Designing a minibinder against a bacterial nucleotidyltransferase domain

The target is a bacterial protein containing a nucleotidyltransferase domain. Its sequence is: MNPKKIDLSQIINAILREVDAEKVILFGSRARGDNKPTSDLDLLVIEKGKFSKERSRWNETKKIRMALKDYKISKDILVFTEEEVNYWKDSINHIIPTCLEEGKVLYERS

The starting design is a 63-residue minibinder: MTKEEYAKLFEKDMKRKNPNIVSGEFDPDTNRYTLIYKDGSRKSFLFRIIRGYIAPLEEEEDQ

A model of the two together, with the target as the first chain:
Amino acid sequence: MNPKKIDLSQIINAILREVDAEKVILFGSRARGDNKPTSDLDLLVIEKGKFSKERSRWNETKKIRMALKDYKISKDILVFTEEEVNYWKDSINHIIPTCLEEGKVLYERS
Amino acid sequence: MTKEEYAKLFEKDMKRKNPNIVSGEFDPDTNRYTLIYKDGSRKSFLFRIIRGYIAPLEEEEDQ
């Protein structure tokens, strides 16, 4: 069978093992449907609660990148809190409203 | 578009969203963007452009 193909369900499960995500949104060409097999994997991971020394944005992002390291494509992994998403959602030229408008929700808690 | 050009767009948008914002300053040496508010307070971001979109990260008080 094909080596390490992109399987979104397996990707979501891998992310959820590492972080306590509220929502995971696919964005970019793969969400629009104009992607190629080599296209970047673009994910927005939304978490509840503020970051801290015990749970930093950098460590959360690192855990996700390590969990997905065997996929041989470039990745844009964005980790934001719900508060940050609400802050940016009505911005112009910002990535967050773009993700919310064109993205596909791959996972949402509850 | 250059980061400086994106920074100008960001300032315009932030001032549109929040009338308490007086100005923004972009430091290309550090990629720091700072918003200055009417009350003299400041909020800083690491200024990132991802896929042609503005994606700043708010600086945390401790790392």

The site centres on the target's stretch from Tyr87 to Ile95, flanked by Leu78, Phe80 and the acidic Asp40, Asp42 and Asp76. The binder lays its first helix against target residues 87 to 92 and pairs its fourth strand with the backbone of Asn93 and Ile95. Nothing here was measured: all structures and effects on binding come from a model.

The first step gives the binder aspartate in place of Asn31, glycine in place of Arg51, threonine in place of Ile54 and leucine in place of Ala55. Predicted affinity declines sharply, and no reliable complex emerges. Glycine cannot keep Arg51's salt bridges to the three target aspartates, and positions 54 and 55 lie on the pairing strand, but the blame cannot be divided.

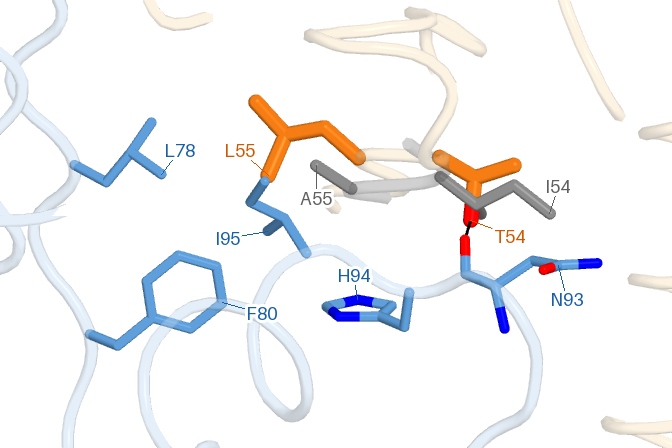
Threonine in place of Ile54 and leucine in place of Ala55 near target Asn93 to Ile95, with old side chains gray, new ones orange and target residues blue. The close-ups each come from a single predicted structure, whose polar contacts are dashed; only those that persist from model to model count as bonds in the text.

Next come glutamate in place of Asp13 and phenylalanine in place of Ile54. By the model's reckoning, this is a far weaker binder than the starting design. Asp13 held target Ser91 and Ile92, while Ile54 lay against Asn93 and His94. With no dependable pose for the variant, the contacts offer no explanation.

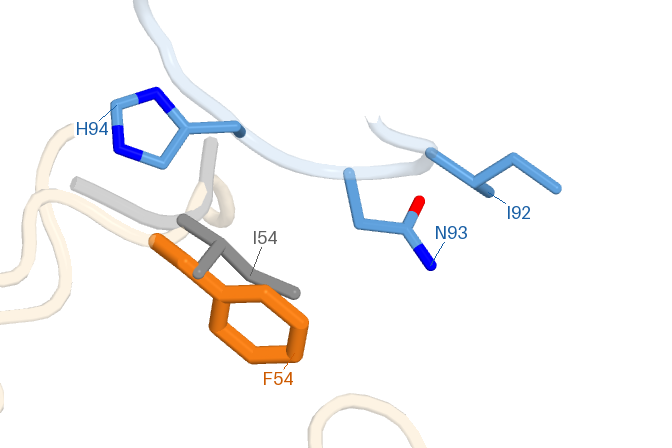
Phenylalanine in place of Ile54, with target Ile92, Asn93 and His94.

With valine in place of Ile49, lysine in place of Tyr53 and proline in place of Glu58, the binder's predicted hold is much stronger, and this variant becomes the current lead. Lys53 keeps the tyrosine's contacts with target Asn93, His94 and Ile95 but lets go of Thr98. Proline removes a negative charge from beside target Glu84, and position 49 makes no lasting contact. Relief of charge repulsion is a plausible cause, though no substitution is tested alone.

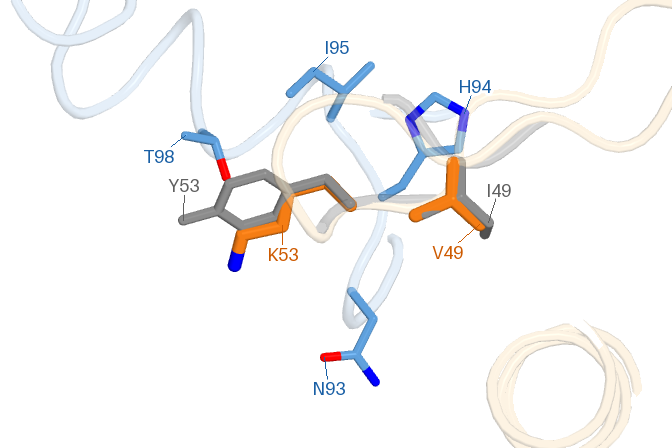
Lysine in place of Tyr53 and valine in place of Ile49, with target Asn93, His94, Ile95 and Thr98.

For the variant with phenylalanine in place of Leu9 and asparagine in place of Asp62, computed affinity declines. Old and new residues alike only graze the target, at Asn93 and around Lys53 respectively. The binder's Pro56 does lose its packing on target Trp88, which may account for the drop.

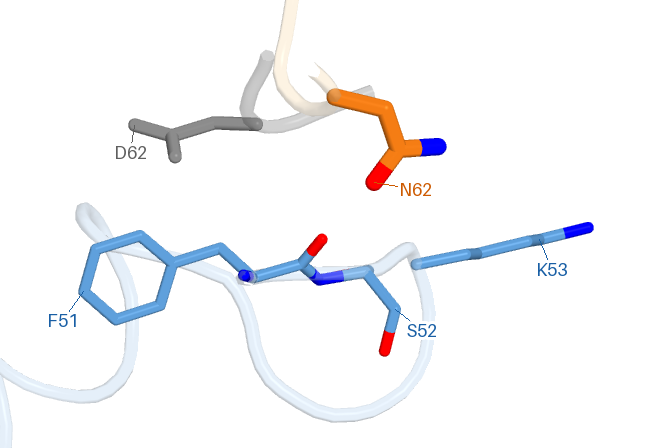
Asparagine in place of Asp62, superimposed near target Phe51, Ser52 and Lys53.

Leucine in place of Arg48 and glutamine in place of Ala55 make, by the model's reckoning, a much weaker binder with no settled pose. Arg48 only brushed target Leu78, but Ala55 sat against Ile95, where a long polar side chain is probably hard to bury.

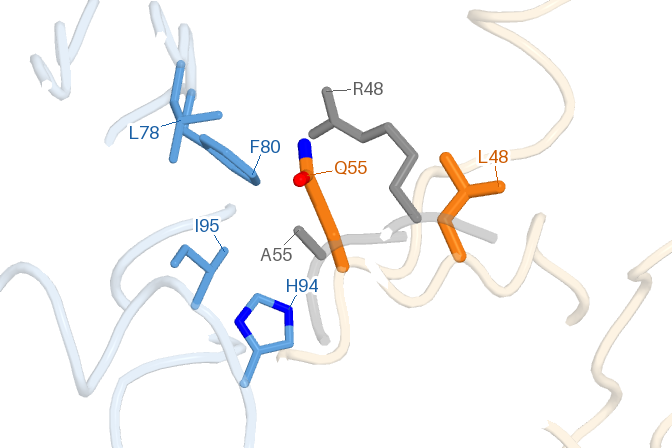
Glutamine in place of Ala55 and leucine in place of Arg48, with target Leu78, Phe80 and Ile95.

With alanine in place of Leu9 and leucine in place of Phe10, the modelled hold is far weaker and the binder's placement uncertain. Leu9 scarcely reached target Asn93, whereas Phe10 rested on Trp88, so losing that aromatic pairing is the likelier cause.

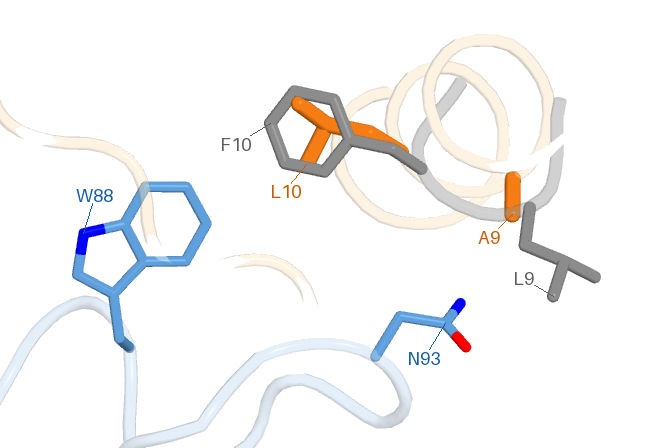
Leucine in place of Phe10 and alanine in place of Leu9, with target Trp88 and Asn93.

The next step puts methionine in place of Phe45, leucine in place of Ile54, phenylalanine in place of Ala55 and tryptophan in place of Glu61. Predicted affinity falls steeply, leaving no trustworthy complex. Tryptophan forfeits Glu61's salt bridge to target Arg57, and phenylalanine may crowd Ile95, but the effects cannot be separated.

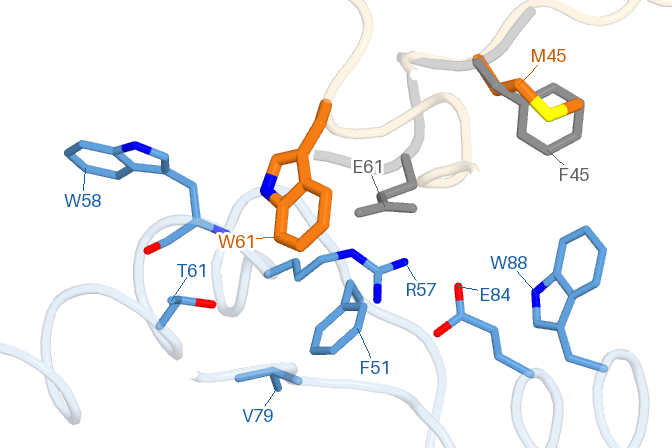
Tryptophan in place of Glu61 and methionine in place of Phe45, overlaid near target Arg57, Glu84 and Trp88.

Tyrosine in place of Lys17 and arginine in place of Pro58 give a binder computed to be far weaker than the current lead, with no clear pose. Lys17 hydrogen-bonded to the backbone of target Tyr87 and formed a salt bridge with Asp90, which tyrosine cannot do. Arg58 also brings positive charge near target Arg57.

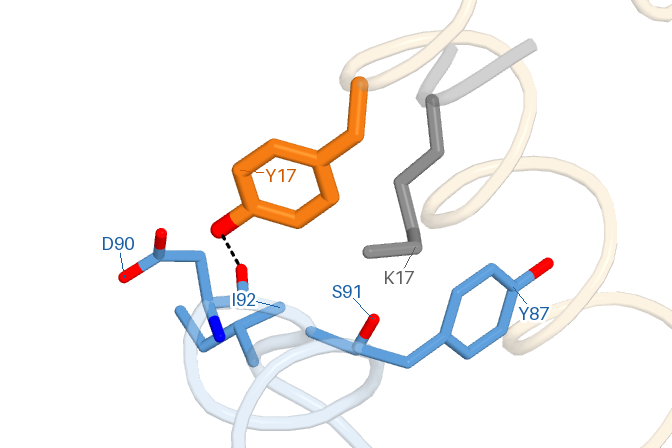
Tyrosine in place of Lys17, with target Tyr87, Asp90 and Ser91.

With glutamate in place of Lys17 and isoleucine in place of Phe45, the predicted hold is much weaker and the docking unreliable. Phe45 hardly touched target Trp88, so suspicion falls on position 17, where the charge facing target Asp90 is reversed.

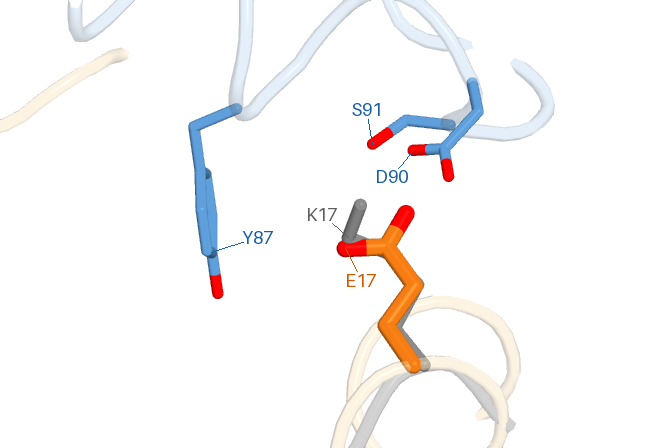
Glutamate in place of Lys17, overlaid near target Tyr87, Asp90 and Ser91.

For valine in place of Arg16, tyrosine in place of Pro56, tryptophan in place of Leu57 and tyrosine in place of Glu61, computed affinity declines heavily. The new rings do find partners, including target His94, Phe80 and Phe51. However, Val16 loses the arginine's grip on target Asp90 and Ile92, the salt bridge to Arg57 goes, and the binder's Phe10 leaves Trp88. The added packing apparently cannot pay for those losses.

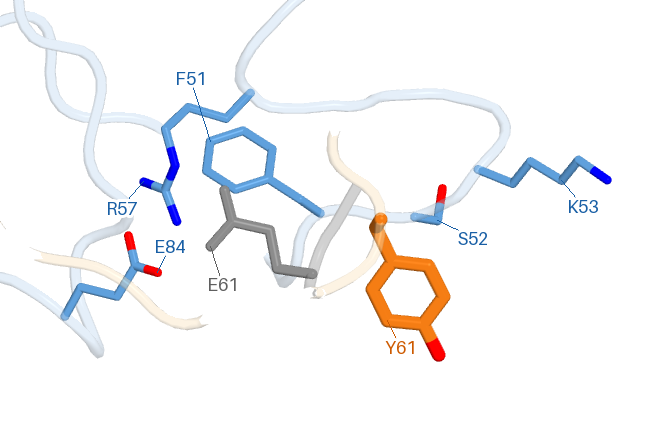
Tyrosine in place of Glu61, with target Phe51, Ser52, Lys53 and Arg57.

Phenylalanine in place of Lys17 and methionine in place of Leu57 yield, by the model's reckoning, a far weaker binder without a convincing pose. Leu57 lay against target Arg57, and methionine is a mild change there. Removing the lysine's charge from beside target Asp90 looks more serious.

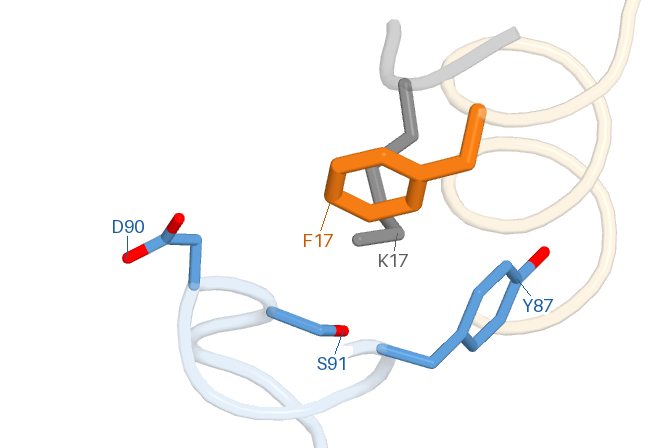
Phenylalanine in place of Lys17, with target Tyr87, Asp90 and Ser91.

With tyrosine in place of Lys53 and phenylalanine in place of Pro56, the modelled hold is much weaker and the pose unresolved. Tyr53 was accommodated in the starting design, which points tentatively to the loss of Pro56, a compact ring that sat on target Trp88.

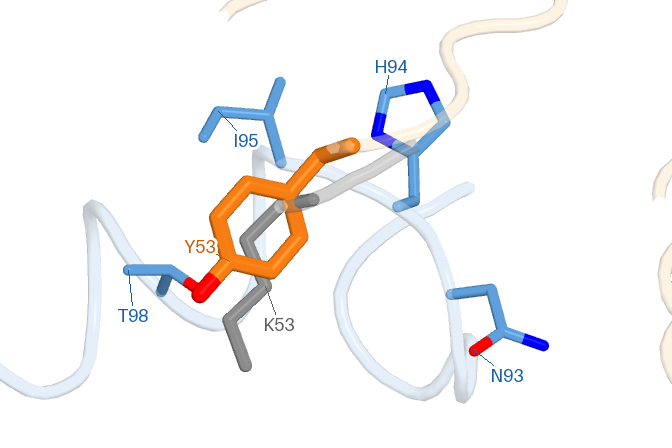
Tyrosine in place of Lys53, with target Asn93, His94, Ile95 and Thr98.

Now the binder takes glutamate in place of Asp13, valine in place of Ile21, asparagine in place of Arg51 and phenylalanine in place of Ile54. Predicted affinity improves, making this the current lead. Glu13 keeps the aspartate's contacts, and Val21 stays off the interface. Asn51 trades salt bridges with target Asp40 and Asp42 for a hydrogen bond to Asp42. Phe54 preserves the backbone pairing and adds packing on target His94, while the binder's Lys17 regains a hydrogen bond to Ser91. Glu13 and Phe54 fared badly together in the starting design, so their effect seems to depend on the surrounding sequence.

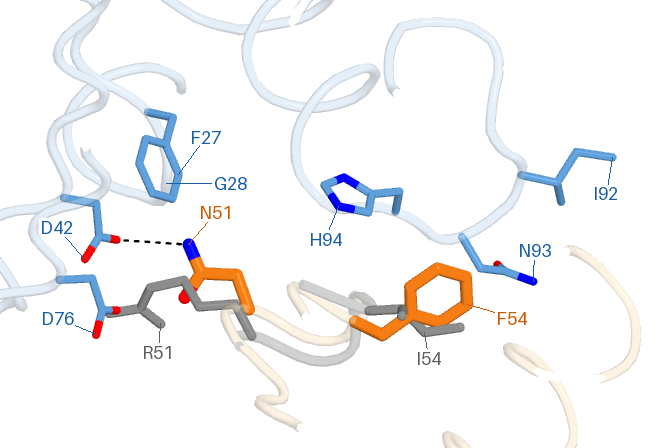
Asparagine in place of Arg51 and phenylalanine in place of Ile54, with target Asp42, Asp76, Asn93 and His94.

Tyrosine in place of Phe45 and valine in place of Ala55 make, by the model's reckoning, a stronger binder, and it takes over as the current lead. Position 45 has no steady contact before or after. Where alanine reached only target Ile95, valine also meets Leu78 and Phe80, and the binder's Pro56 and Leu57 pick up His94 and Phe80 respectively. A small branched side chain suits a strand and probably fills this hydrophobic patch better.

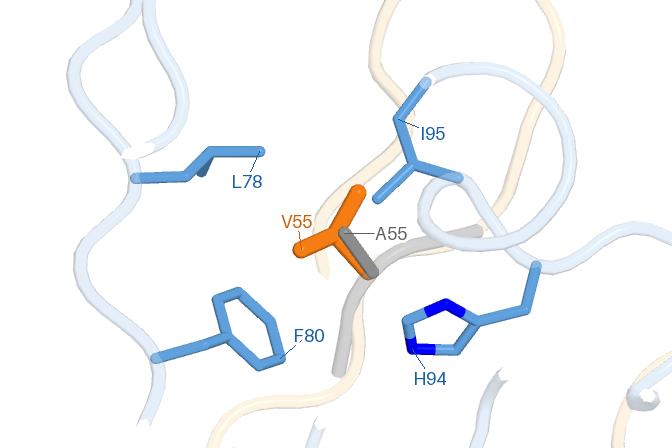
Valine in place of Ala55, with target Leu78, Phe80, His94 and Ile95.

With glutamine in place of Phe10 and alanine in place of Asp62, the predicted hold is far weaker, with no credible complex. Asp62 only skimmed the target, so the likelier loss is again the ring against target Trp88.

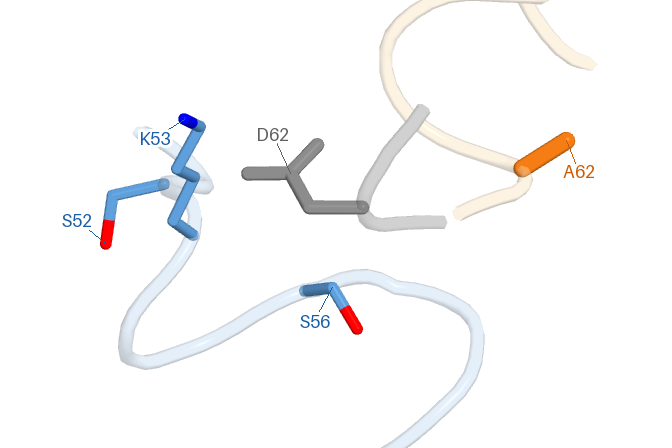
Alanine in place of Asp62, overlaid near target Ser52, Lys53 and Ser56.

For tyrosine in place of Glu13, glutamate in place of Arg16 and glycine in place of Asp62, computed affinity drops sharply. Tyr13 leaves target Ile92 for Tyr87 and Trp88, while Glu16 and Gly62 make no lasting contact. The binder's Lys17 loses its bonds to target Asp90 and Ser91, suggesting that the helix has shifted.

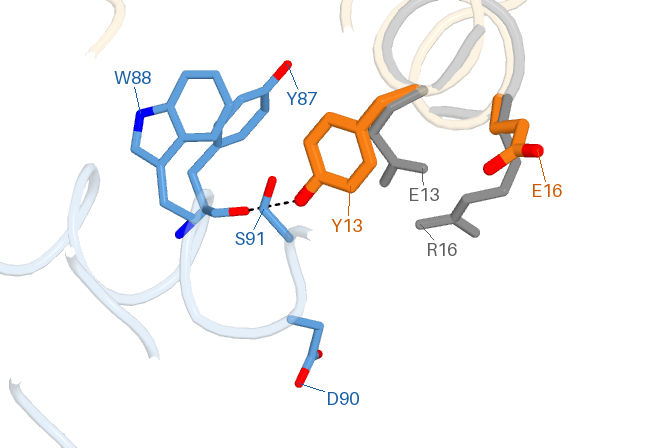
Tyrosine in place of Glu13 and glutamate in place of Arg16, superimposed near target Tyr87, Trp88, Asp90 and Ser91.

Glutamate in place of Arg16 and valine in place of Phe54 give a binder predicted to be much weaker than the current lead. Valine keeps the backbone pairing but no longer reaches target His94. Glu16 gives up target Asp90 and Ile92, and the salt bridge from the binder's Lys17 breaks again, consistent with an acid being unwelcome near Asp90.

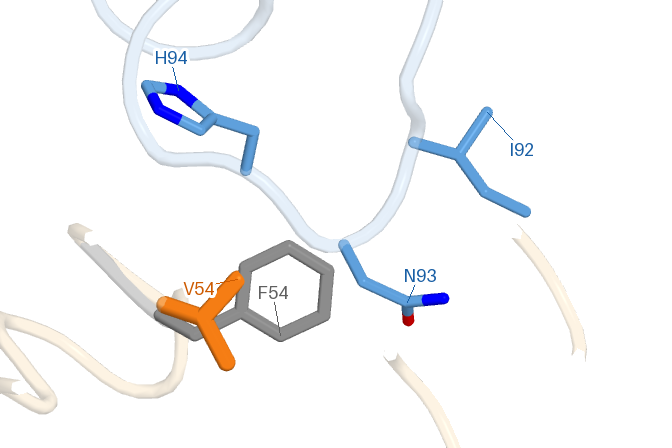
Valine in place of Phe54, with target Ile92, Asn93 and His94.

With methionine in place of Phe54, glutamate in place of Val55, isoleucine in place of Asp62 and histidine in place of Gln63, the modelled hold is far weaker and no firm pose appears. The two tail positions had little or no contact. Putting a charge where valine met target Leu78, Phe80 and Ile95 is the most obvious liability.

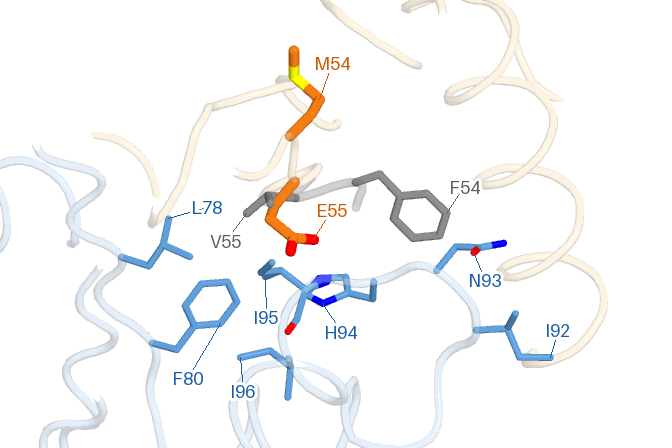
Methionine in place of Phe54 and glutamate in place of Val55, overlaid near target Leu78, Phe80, His94 and Ile95.

The best design overall is the lead that gained Tyr45 and Val55. It is predicted, with a confident interface, to bind far better than the start: MTKEEYAKLFEKEMKRKNPNVVSGEFDPDTNRYTLIYKDGSRKSYLFRVINGKFVPLPEEEDQ

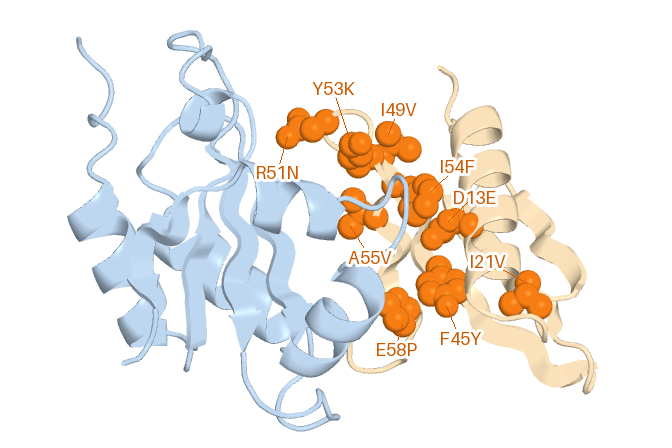
The final complex, with the target pale blue, the binder pale orange and side chains that differ from the start as orange spheres.

Although every substitution was tested alongside others, the predictions favor a binder anchored in two places. On the helix, they favor aromatic Phe10 against target Trp88, an acidic residue at 13 beside Ser91 and Ile92, and basic Arg16 and Lys17 around Asp90. On the strand, they favor backbone pairing with target Asn93 and Ile95 through position 54, where phenylalanine also covers His94. Beside it belong Lys53, a small hydrophobic valine at 55, compact Pro56 on target Trp88 and Leu57 on Phe80. At the acidic edge, the binder's Asn51 and Arg48 meet target Asp42 and Asp76 respectively. The predictions argue against losing the ring at 10 or the positive charge at 16 or 17, against polar or bulky residues at 55, against aromatics at 56, and probably against an acid at 58 beside target Glu84.